Scientist: The target is ribosomal protein L31e from Microsporidia.

Target sequence: MTIIKDYKPLELTLNIRKLTKNDSWRWKTRQAMKRIKKFVLKYYKTEADVVISPELNKEMFKHGMKNPPSKVRVRIEPTVSAKDANRRVFRLSHVVVGSFKGLATEAVVE

Starting antibody Fv: VH: EVQLVESGGGLVQPGGSLRLSCAASGFTVDDYDMHWVRQAPGKGLEWVAVVGEYGNVINYADSVKGRFTISADTSKNTAYLQMNSLRAEDTAVYYCSRPESSGGYFLAYWGQGTLVTVSS VL: DIQMTQSPSSLSASVGDRVTITCRASQDIGDNLAWYQQKPGKAPKLLIYSATTLQSGVPSRFSGSRSGTDFTLTISSLQPEDFATYYCQQIDRLLLKSTFGQGTKVEIK

Here is the predicted structure of the unmutated complex.
């Protein structure tokens, strides 16, 4: 079955605390990165490389391996490899917000 | 087995607030998209809000955006709909619902509904 | 946002009749459509999902079809228990936003 879903870019708030609830405290931030990638692929129901931007990586590791943020606002941009149109590359970037209160999942305006 | 039980409905004045609860059993609330759907007396169904798996996707109907907040509390296995700035047109039976499966979209399980009446 | 125009608003039919209910989407929604049945005082019941797939436990006299943005629910031979209100619903698979049609009441003639 081919990929039949729209790959629209999204902006959403990831609940890192819930994603890592059952993970080891010693490297919770590293586990959060793995959980984010797994969530993205499950949500879009596809297989792809997930690339986390340097800015998002810095935000996730800001307080070390043990203390990821409880929530983070991200933008997901589904793209394809420049060399191989059959390879999807989903790029995640950090969205800086003052508060997570009231934020919904939005399509990215082009 | 799978059960959804809504509570928290009642009579409230315009401008008031109310919190609805959807107690889940037979499944873990964070593993499914949880929806609220309402039905005004004698009228059709209106989708209201969703909180997706692990709280990572949240959306609302335009008619309630900014006034209503959906959430899920894993420790109580309960979804919530916080309704603020209530209006007469919010009078309805409110249902919570979830899809058949994780990753599904169409609403297979429904609660019995809870009545919210907004009246002076 | 996507609008679902459901027709007719109501119909009267006899047991044994073939009944057809239509929903039209304001834009292409693929197969992201479901049909529900609702009886007075009860929660809705899912009949058809993904436009054409029969939900488990639903009688085979119910069927769904799609032509472009037009979706049809058909009851091949109406039974006494089928007198109810029927709704279509679309959902955006990524935003999870949803819209119901306004409903079709099927009444006994």
């Amino acid at each position: 079955m081919t990929i039949i879903k729209d790959y629209k870019p999204l902006e959403l708030t990831l609940n890192i605390r819930k994603l890592t609830k059952n993970d080891s405290w010693r490297w919770k931030t590293r586990q959060a990165m793995k959980r984010i990638k797994k969530f993205v692929l499950k949500y879009y129901k596809t297989e792809a490389d997930v690339v986390i931007s340097p800015e998002l990586n810095k935000e996730m590791f800001k307080h070390g391996m043990k203390n990821p943020p409880s929530k983070v606002r991200v933008r997901i941009e589904p793209t394809v490899s420049a060399k191989d149109a059959n390879r999807r590359v989903f790029r995640l970037s950090h969205v800086v917000v003052g508060s997570f209160k009231g934020l919904a999942t939005e399509a990215v305006v082009e | 087995e799978v059960q959804l039980v809504e509570s928290g409905g009642g009579l409230v004045q315009p401008g008031g607030s109310l919190r609805l609860s959807c107690a889940a059993s037979g499944f873990t609330v964070d593993d499914y998209d949880m929806h609220w759907v309402r039905q005004a007396p004698g009228k059709g169904l209106e989708w209201v809000a969703v909180v997706g798996e692990y709280g990572n996707v949240i959306n609302y109907a335009d008619s309630v955006k900014g006034r209503f907040t959906i959430s899920a509390d894993t420790s109580k296995n309960t979804a919530y709909l916080q309704m603020n700035s209530l209006r007469a047109e919010d009078t309805a039976v409110y249902y919570c619902s979830r899809p058949e499966s994780s990753g599904g979209y169409f609403l297979a399980y429904w609660g019995q509904g809870t009545l919210v009446t907004v009246s002076s | 946002d996507i609008q679902m125009t459901q027709s007719p608003s109501s119909l009267s039919a006899s047991v044994g009749d073939r009944v057809t209910i239509t929903c039209r989407a304001s834009q292409d929604i693929g197969d992201n459509l479901a049909w529900y049945q609702q009886k007075p005082g009860k929660a809705p019941k899912l009949l058809i999902y993904s436009a054409t797939t029969l939900q488990s436990g639903v009688p085979s006299r119910f069927s769904g079809s799609r032509s472009g943005t037009d979706f049809t629910l058909t009851i091949s031979s109406l039974q006494p228990e089928d007198f109810a209100t029927y709704y279509c619903q679309q959902i955006d698979r990524l935003l999870l936003k949803s819209t119901f049609g306004q409903g079709t009441k099927v009444e006994i003639k």

The effects on binding, like the structures, are predictions and may be mistaken.

The first variant combines H:I58Y and L:L95W, numbering sequentially along the heavy (H:) and light (L:) chains and leaving target residues unprefixed. H:I58 hydrogen-bonds to T105 through its backbone, and L:L95 rests against T105, E106 and A107. Is this an upgrade?

Colleague: No, it's a large predicted downgrade, with no reliable bound structure. Two bulky rings may crowd the target's loop around T105.

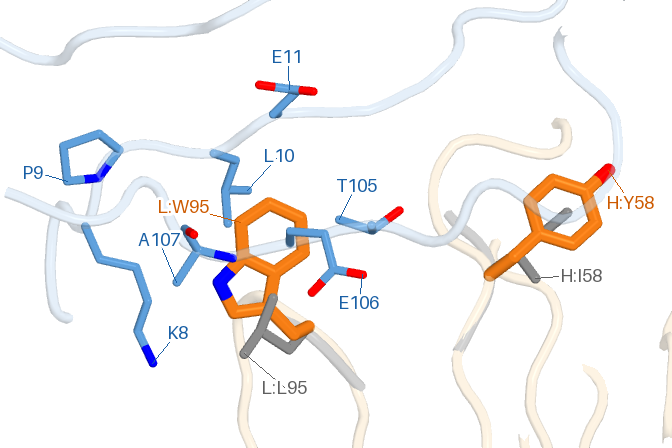
H:I58Y and L:L95W overlaid on the parent's pose near K8, L10 and T105 to A107, with old side chains gray, new ones orange and target residues blue. Here and below, any dashes link polar atoms that lie close in one sampled model; the description keeps to bonds found in a majority of the models.

Scientist: Is binding diminished if H:I58Y comes with L:D92P, replacing a salt bridge partner of K8?

Colleague: Yes, greatly diminished in the prediction, and the pose is uncertain. Proline cannot pair with lysine and restricts the backbone, though either substitution could be responsible.

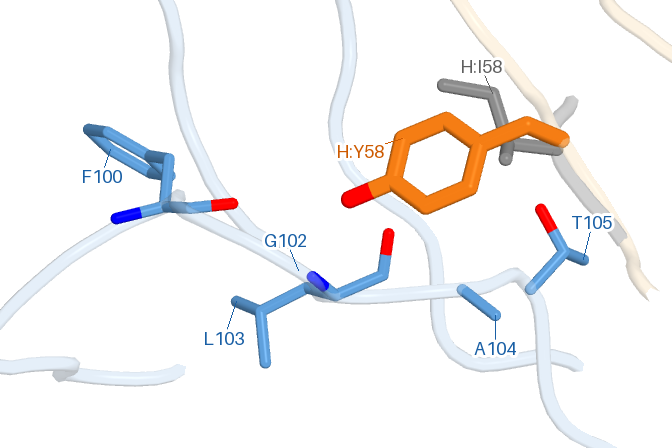
H:I58Y overlaid on the parent's pose near L103, A104 and T105.

Scientist: H:D30 lies against K18 and forms a salt bridge with it, while H:Y105 touches and hydrogen-bonds to K45. Suppose H:D30Y and H:Y105L were present. Would this be a poorer binder?

Colleague: Yes, a much poorer one is expected, with no dependable pose. Losing polar partners for two target lysines could explain it.

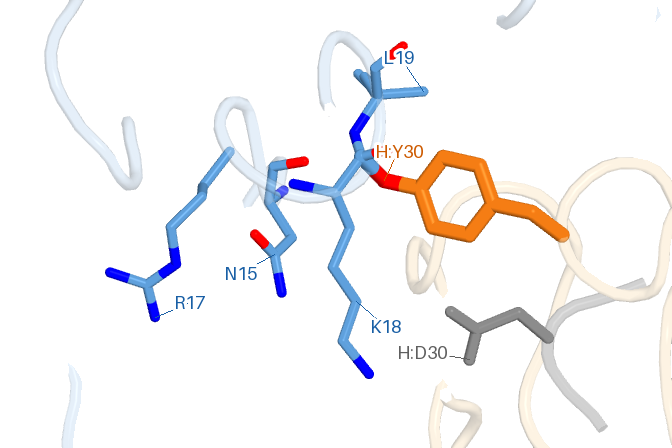
H:D30Y near N15, R17, K18 and L19.

Scientist: H:Y54 leans on K18. H:N56 contacts L14 and F39 and hydrogen-bonds to the N15 backbone. Do H:Y54G and H:N56I make a stronger binder or a weaker one?

Colleague: A far weaker one, as modelled, and its placement is unresolved. Glycine offers no side chain for packing and may loosen CDR-H2.

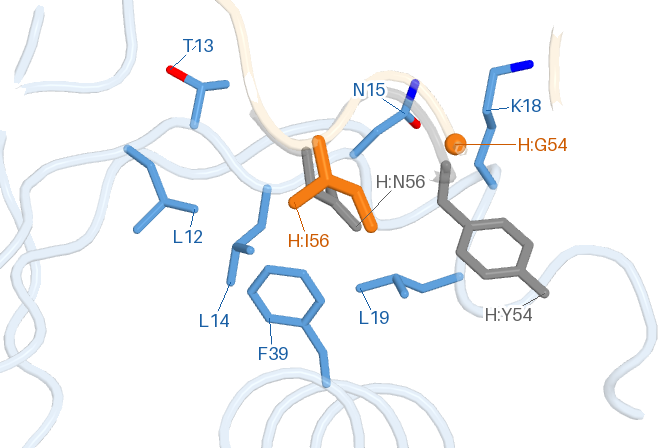
H:Y54G and H:N56I near L14, N15, K18, L19 and F39.

Scientist: Evaluate H:I58V with L:L95Y, at the two positions that meet T105.

Colleague: It probably underperforms the parent sequence by a wide margin. No trustworthy pose emerges. A ring at L:95 may fit poorly, or shortening H:I58 may disturb the backbone that holds T105.

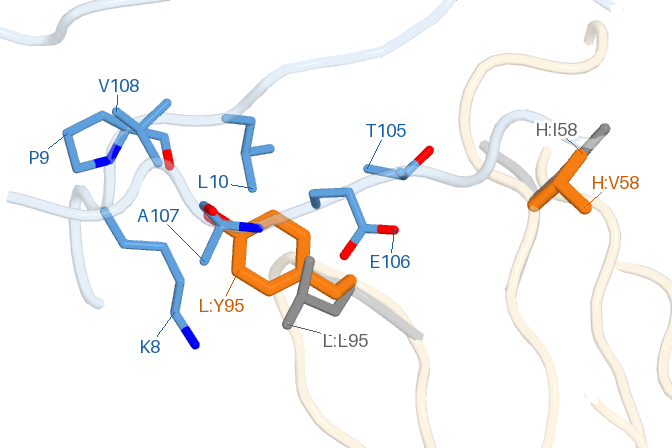
H:I58V and L:L95Y overlaid on the parent's pose near K8, L10 and T105 to V108.

Scientist: In CDR-H3, H:S101 has no consistent target contact, and the H:G103 backbone hydrogen-bonds to K45. Can I order H:S101G with H:G103F without worrying about losing binding?

Colleague: No, binding likely drops sharply, and the complex can't be modelled with confidence. Glycine allows backbone angles that phenylalanine resists, so the loop may lose the shape that reaches K45.

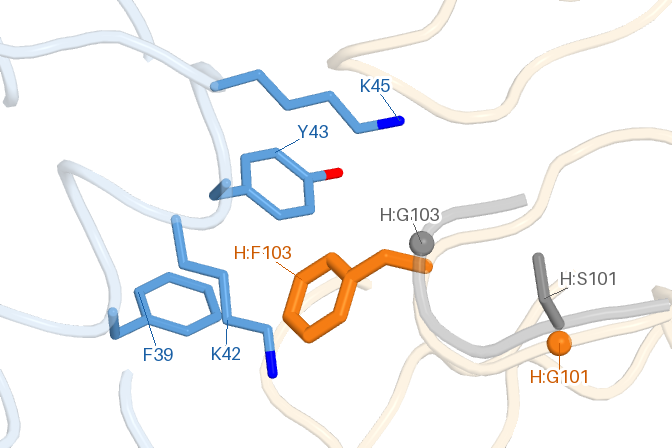
H:S101G and H:G103F near F39, K42, Y43 and K45.

Scientist: H:N56 sits against L14 and F39, and L:L95 against T105 to A107. Is H:N56E with L:L95S an upgrade?

Colleague: No, it's a steep computed downgrade, without a settled pose. A charge beside hydrophobic residues is plausibly costly, and serine offers much less packing surface than leucine.

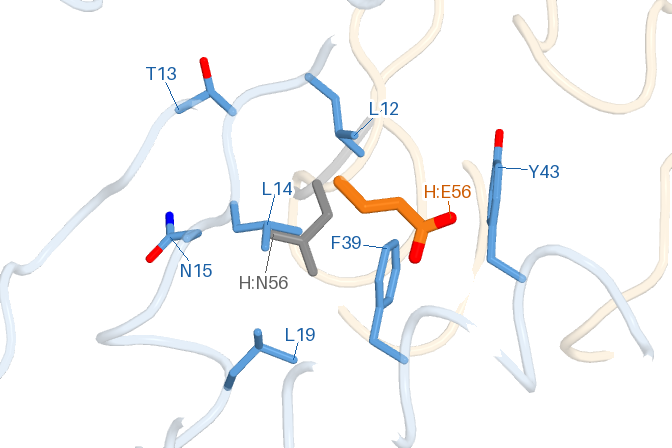
H:N56E overlaid on the parent's pose near L12, L14, L19 and F39.

Scientist: H:S102 only grazes K42, and L:D92 pairs with K8. Is binding diminished with H:S102Y and L:D92K?

Colleague: Yes, it's predicted to be severely diminished, and the binding mode is unclear. Lysine at L:92 could turn attraction to K8 into repulsion, although the tyrosine may contribute too.

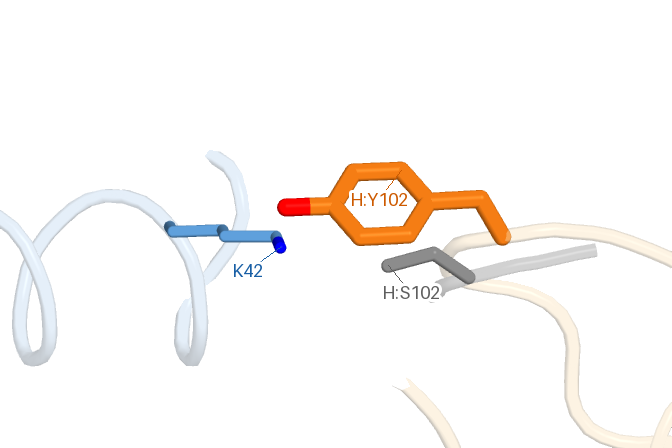
H:S102Y overlaid on the parent's pose beside K42.

Scientist: Back to H:Y54, against K18, and H:N56, which meets L14, F39 and the N15 backbone. Would H:Y54L with H:N56I make a poorer binder?

Colleague: No, a better one by prediction, and it becomes the parent sequence. H:I56 nestles against L14, L19 and F39, while H:L54 lightly brushes N15, K18 and L19. Covering that hydrophobic patch seems to outweigh losing two hydrogen bonds, one to N15 and one from the H:A72 backbone to K18. The earlier H:Y54G variant also had H:N56I, so leucine clearly fares better than glycine here, perhaps by supporting the loop.

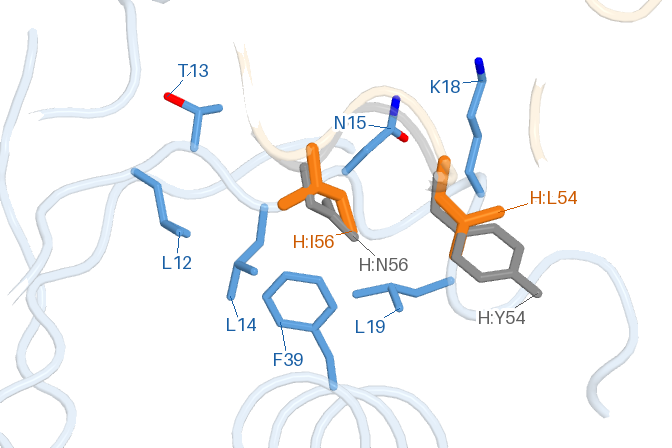
H:Y54L and H:N56I near L14, N15, K18, L19 and F39.

Scientist: Starting from that parent, take H:L54V and H:I58T, changing the light contact near L19 and the residue whose backbone holds T105. Stronger or weaker?

Colleague: Much weaker, the prediction says, with no credible pose. Valine has less reach and threonine is more polar, so either might unsettle CDR-H2.

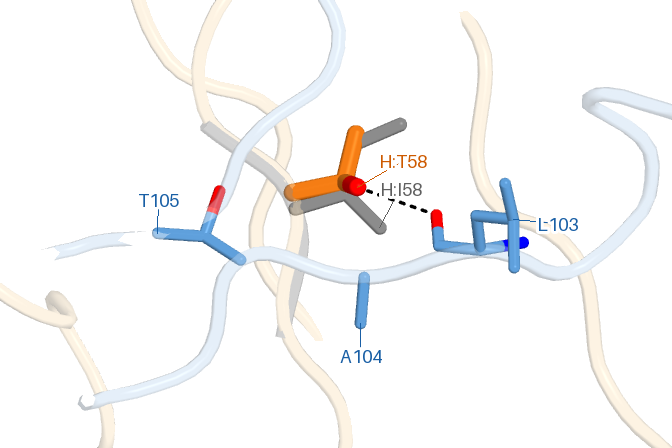
H:I58T near L103, A104 and T105.

Scientist: H:V57 fits against Y43 and T105, and H:N59 hydrogen-bonds to the T105 backbone. Evaluate H:V57I with H:N59Q.

Colleague: It probably falls far short of the parent sequence, and its pose is in doubt. Each substitution adds just one carbon, which suggests little tolerance for extra length at one or both positions.

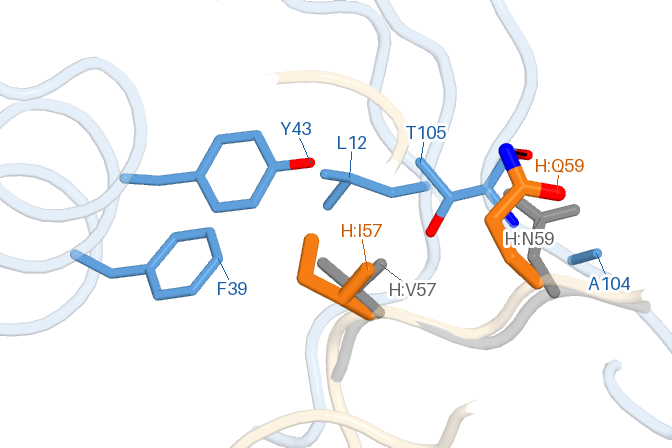
H:V57I and H:N59Q near F39, Y43, A104 and T105.

Scientist: Can I safely order H:I58T, at that T105 contact, with L:N32G, where the asparagine makes no lasting contact with the target?

Colleague: No, binding likely drops a long way, and no convincing pose appears. Both H:I58T variants fare badly, casting suspicion on threonine, but L:N32 could also matter indirectly.

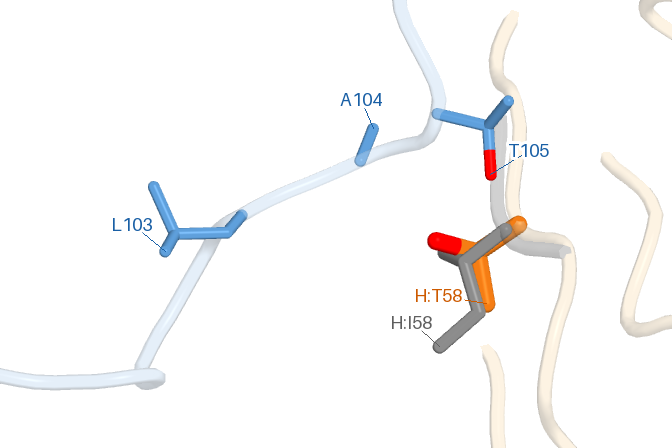
H:I58T beside the target's L103 to T105 segment.

Scientist: H:I56 covers L14, L19 and F39, and H:Y105 contacts and hydrogen-bonds to K45. Is H:I56V with H:Y105R an upgrade?

Colleague: No, it's a predicted downgrade. H:V56 touches L12 and F39 but loses L14 and L19. H:R105 gives up K45 and only skims Y43. The H:A72 bond to K18 returns, but apparently cannot make up for a less well covered patch and a positive charge replacing a lysine's partner.

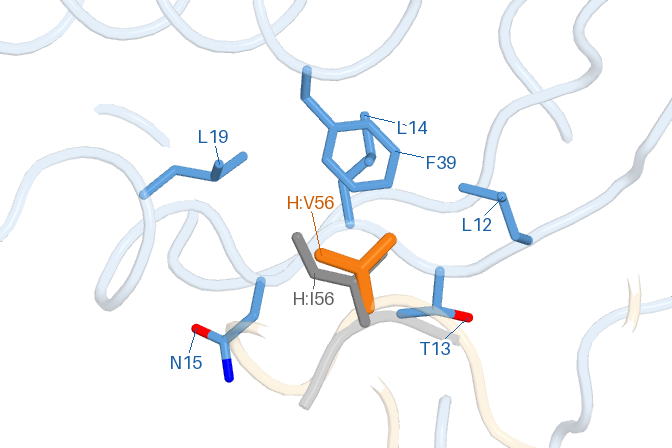
H:I56V near L12, L14, L19 and F39.

Scientist: Is binding diminished with H:I58L and H:Y105D, at the residues bonded to T105 and K45 respectively?

Colleague: Yes, heavily diminished in the model, leaving no reliable pose. Aspartate might suit a lysine, but it lacks tyrosine's reach. Every H:I58 variant so far does badly, always with a second substitution, and that residue's backbone contacts don't explain why its side chain would matter.

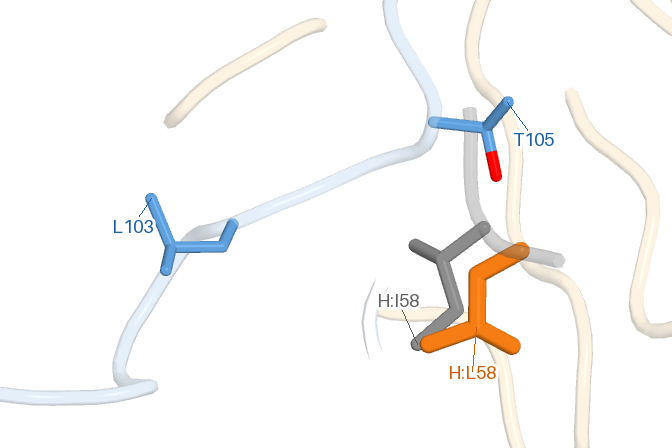
H:I58L near L103 and T105.

Scientist: H:F106 has no persistent target contact. L:L94 sits among K8, L10, Y43 and Y44, and its backbone hydrogen-bonds to Y43. Suppose H:F106G and L:L94F were present. Would this be a poorer binder?

Colleague: No, it's expected to be a far better one, and both substitutions enter the parent sequence. L:F94 lies against Y7, K8, L10 and Y44, keeping the backbone bond to Y43. L:R93 gains a hydrogen bond to the Y44 backbone and L:L95 now touches K8, though H:Y105 loses its packing against K45. The ring plausibly suits this tyrosine-lined site. H:G106 still makes no regular contact, but could help indirectly, so the credit can't be divided.

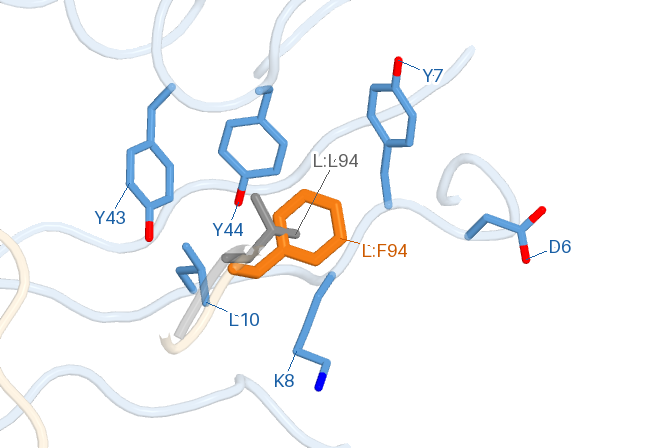
L:L94F near Y7, K8, L10, Y43 and Y44.

Scientist: H:D30 still rests on K18 in a salt bridge, and H:S102 just brushes K42. Do H:D30E and H:S102R give a stronger binder than this parent, or a weaker one?

Colleague: A much weaker one, as computed. H:E30 pairs with K21 instead of K18, and H:R102 puts a positive charge close to K42. Both the displaced salt bridge and the repulsion may hurt.

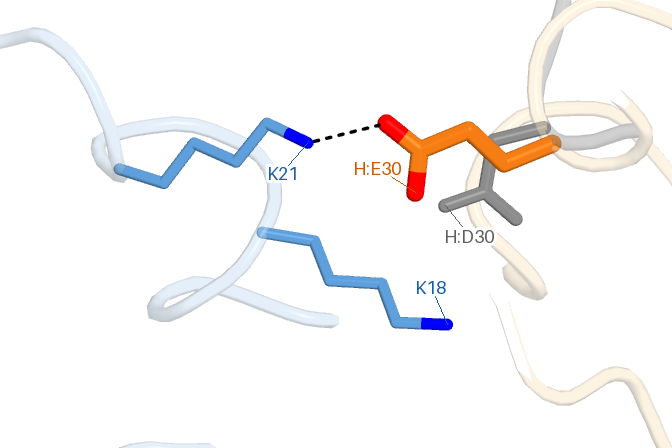
H:D30E near K18 and K21.

Scientist: Which design is best overall?

Colleague: The one carrying H:Y54L, H:N56I, H:F106G and L:L94F. It has a confidently modelled interface and is predicted to bind far better than the starting antibody.

Final sequence: VH: EVQLVESGGGLVQPGGSLRLSCAASGFTVDDYDMHWVRQAPGKGLEWVAVVGELGIVINYADSVKGRFTISADTSKNTAYLQMNSLRAEDTAVYYCSRPESSGGYGLAYWGQGTLVTVSS VL: DIQMTQSPSSLSASVGDRVTITCRASQDIGDNLAWYQQKPGKAPKLLIYSATTLQSGVPSRFSGSRSGTDFTLTISSLQPEDFATYYCQQIDRFLLKSTFGQGTKVEIK

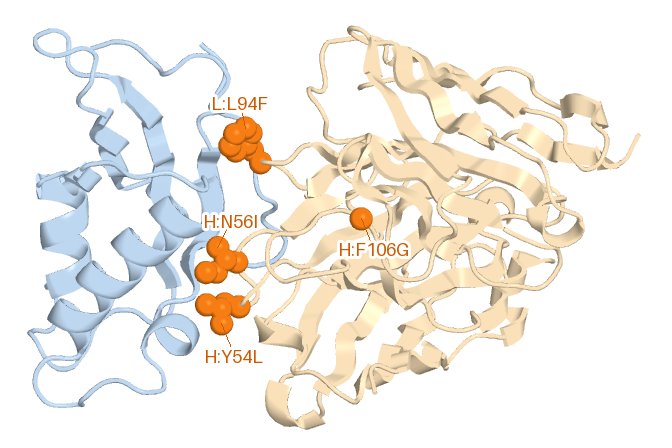
The final complex, with the target pale blue, the binder pale orange and side chains that differ from the start as orange spheres.

Scientist: What does this target want from a binder?

Colleague: The predictions favor hydrophobic side chains at two sites. In the final model, isoleucine at H:56 covers L12, L14, L19 and F39, with leucine at H:54 against L19. Phenylalanine at L:94, accompanied by glycine at H:106, sits among Y7, K8, L10 and Y44.

They also favor keeping acidic partners for the target's lysines: H:D30 for K18, H:E53 for K42 and L:D92 for K8. H:G103 and H:Y105 hydrogen-bond to K45, and L:R93 to the Y44 backbone. The loop around T105 is held by H:V57, H:I58, H:N59 and L:L95, with H:K65 pairing with E106.

The predictions argue against positive charges facing those lysines, glycine at H:54, charge at H:56 and bulk at H:103. Even conservative changes around T105 look risky. Since all the substitutions come in pairs, these cautions are firmer for the combinations than for any single residue.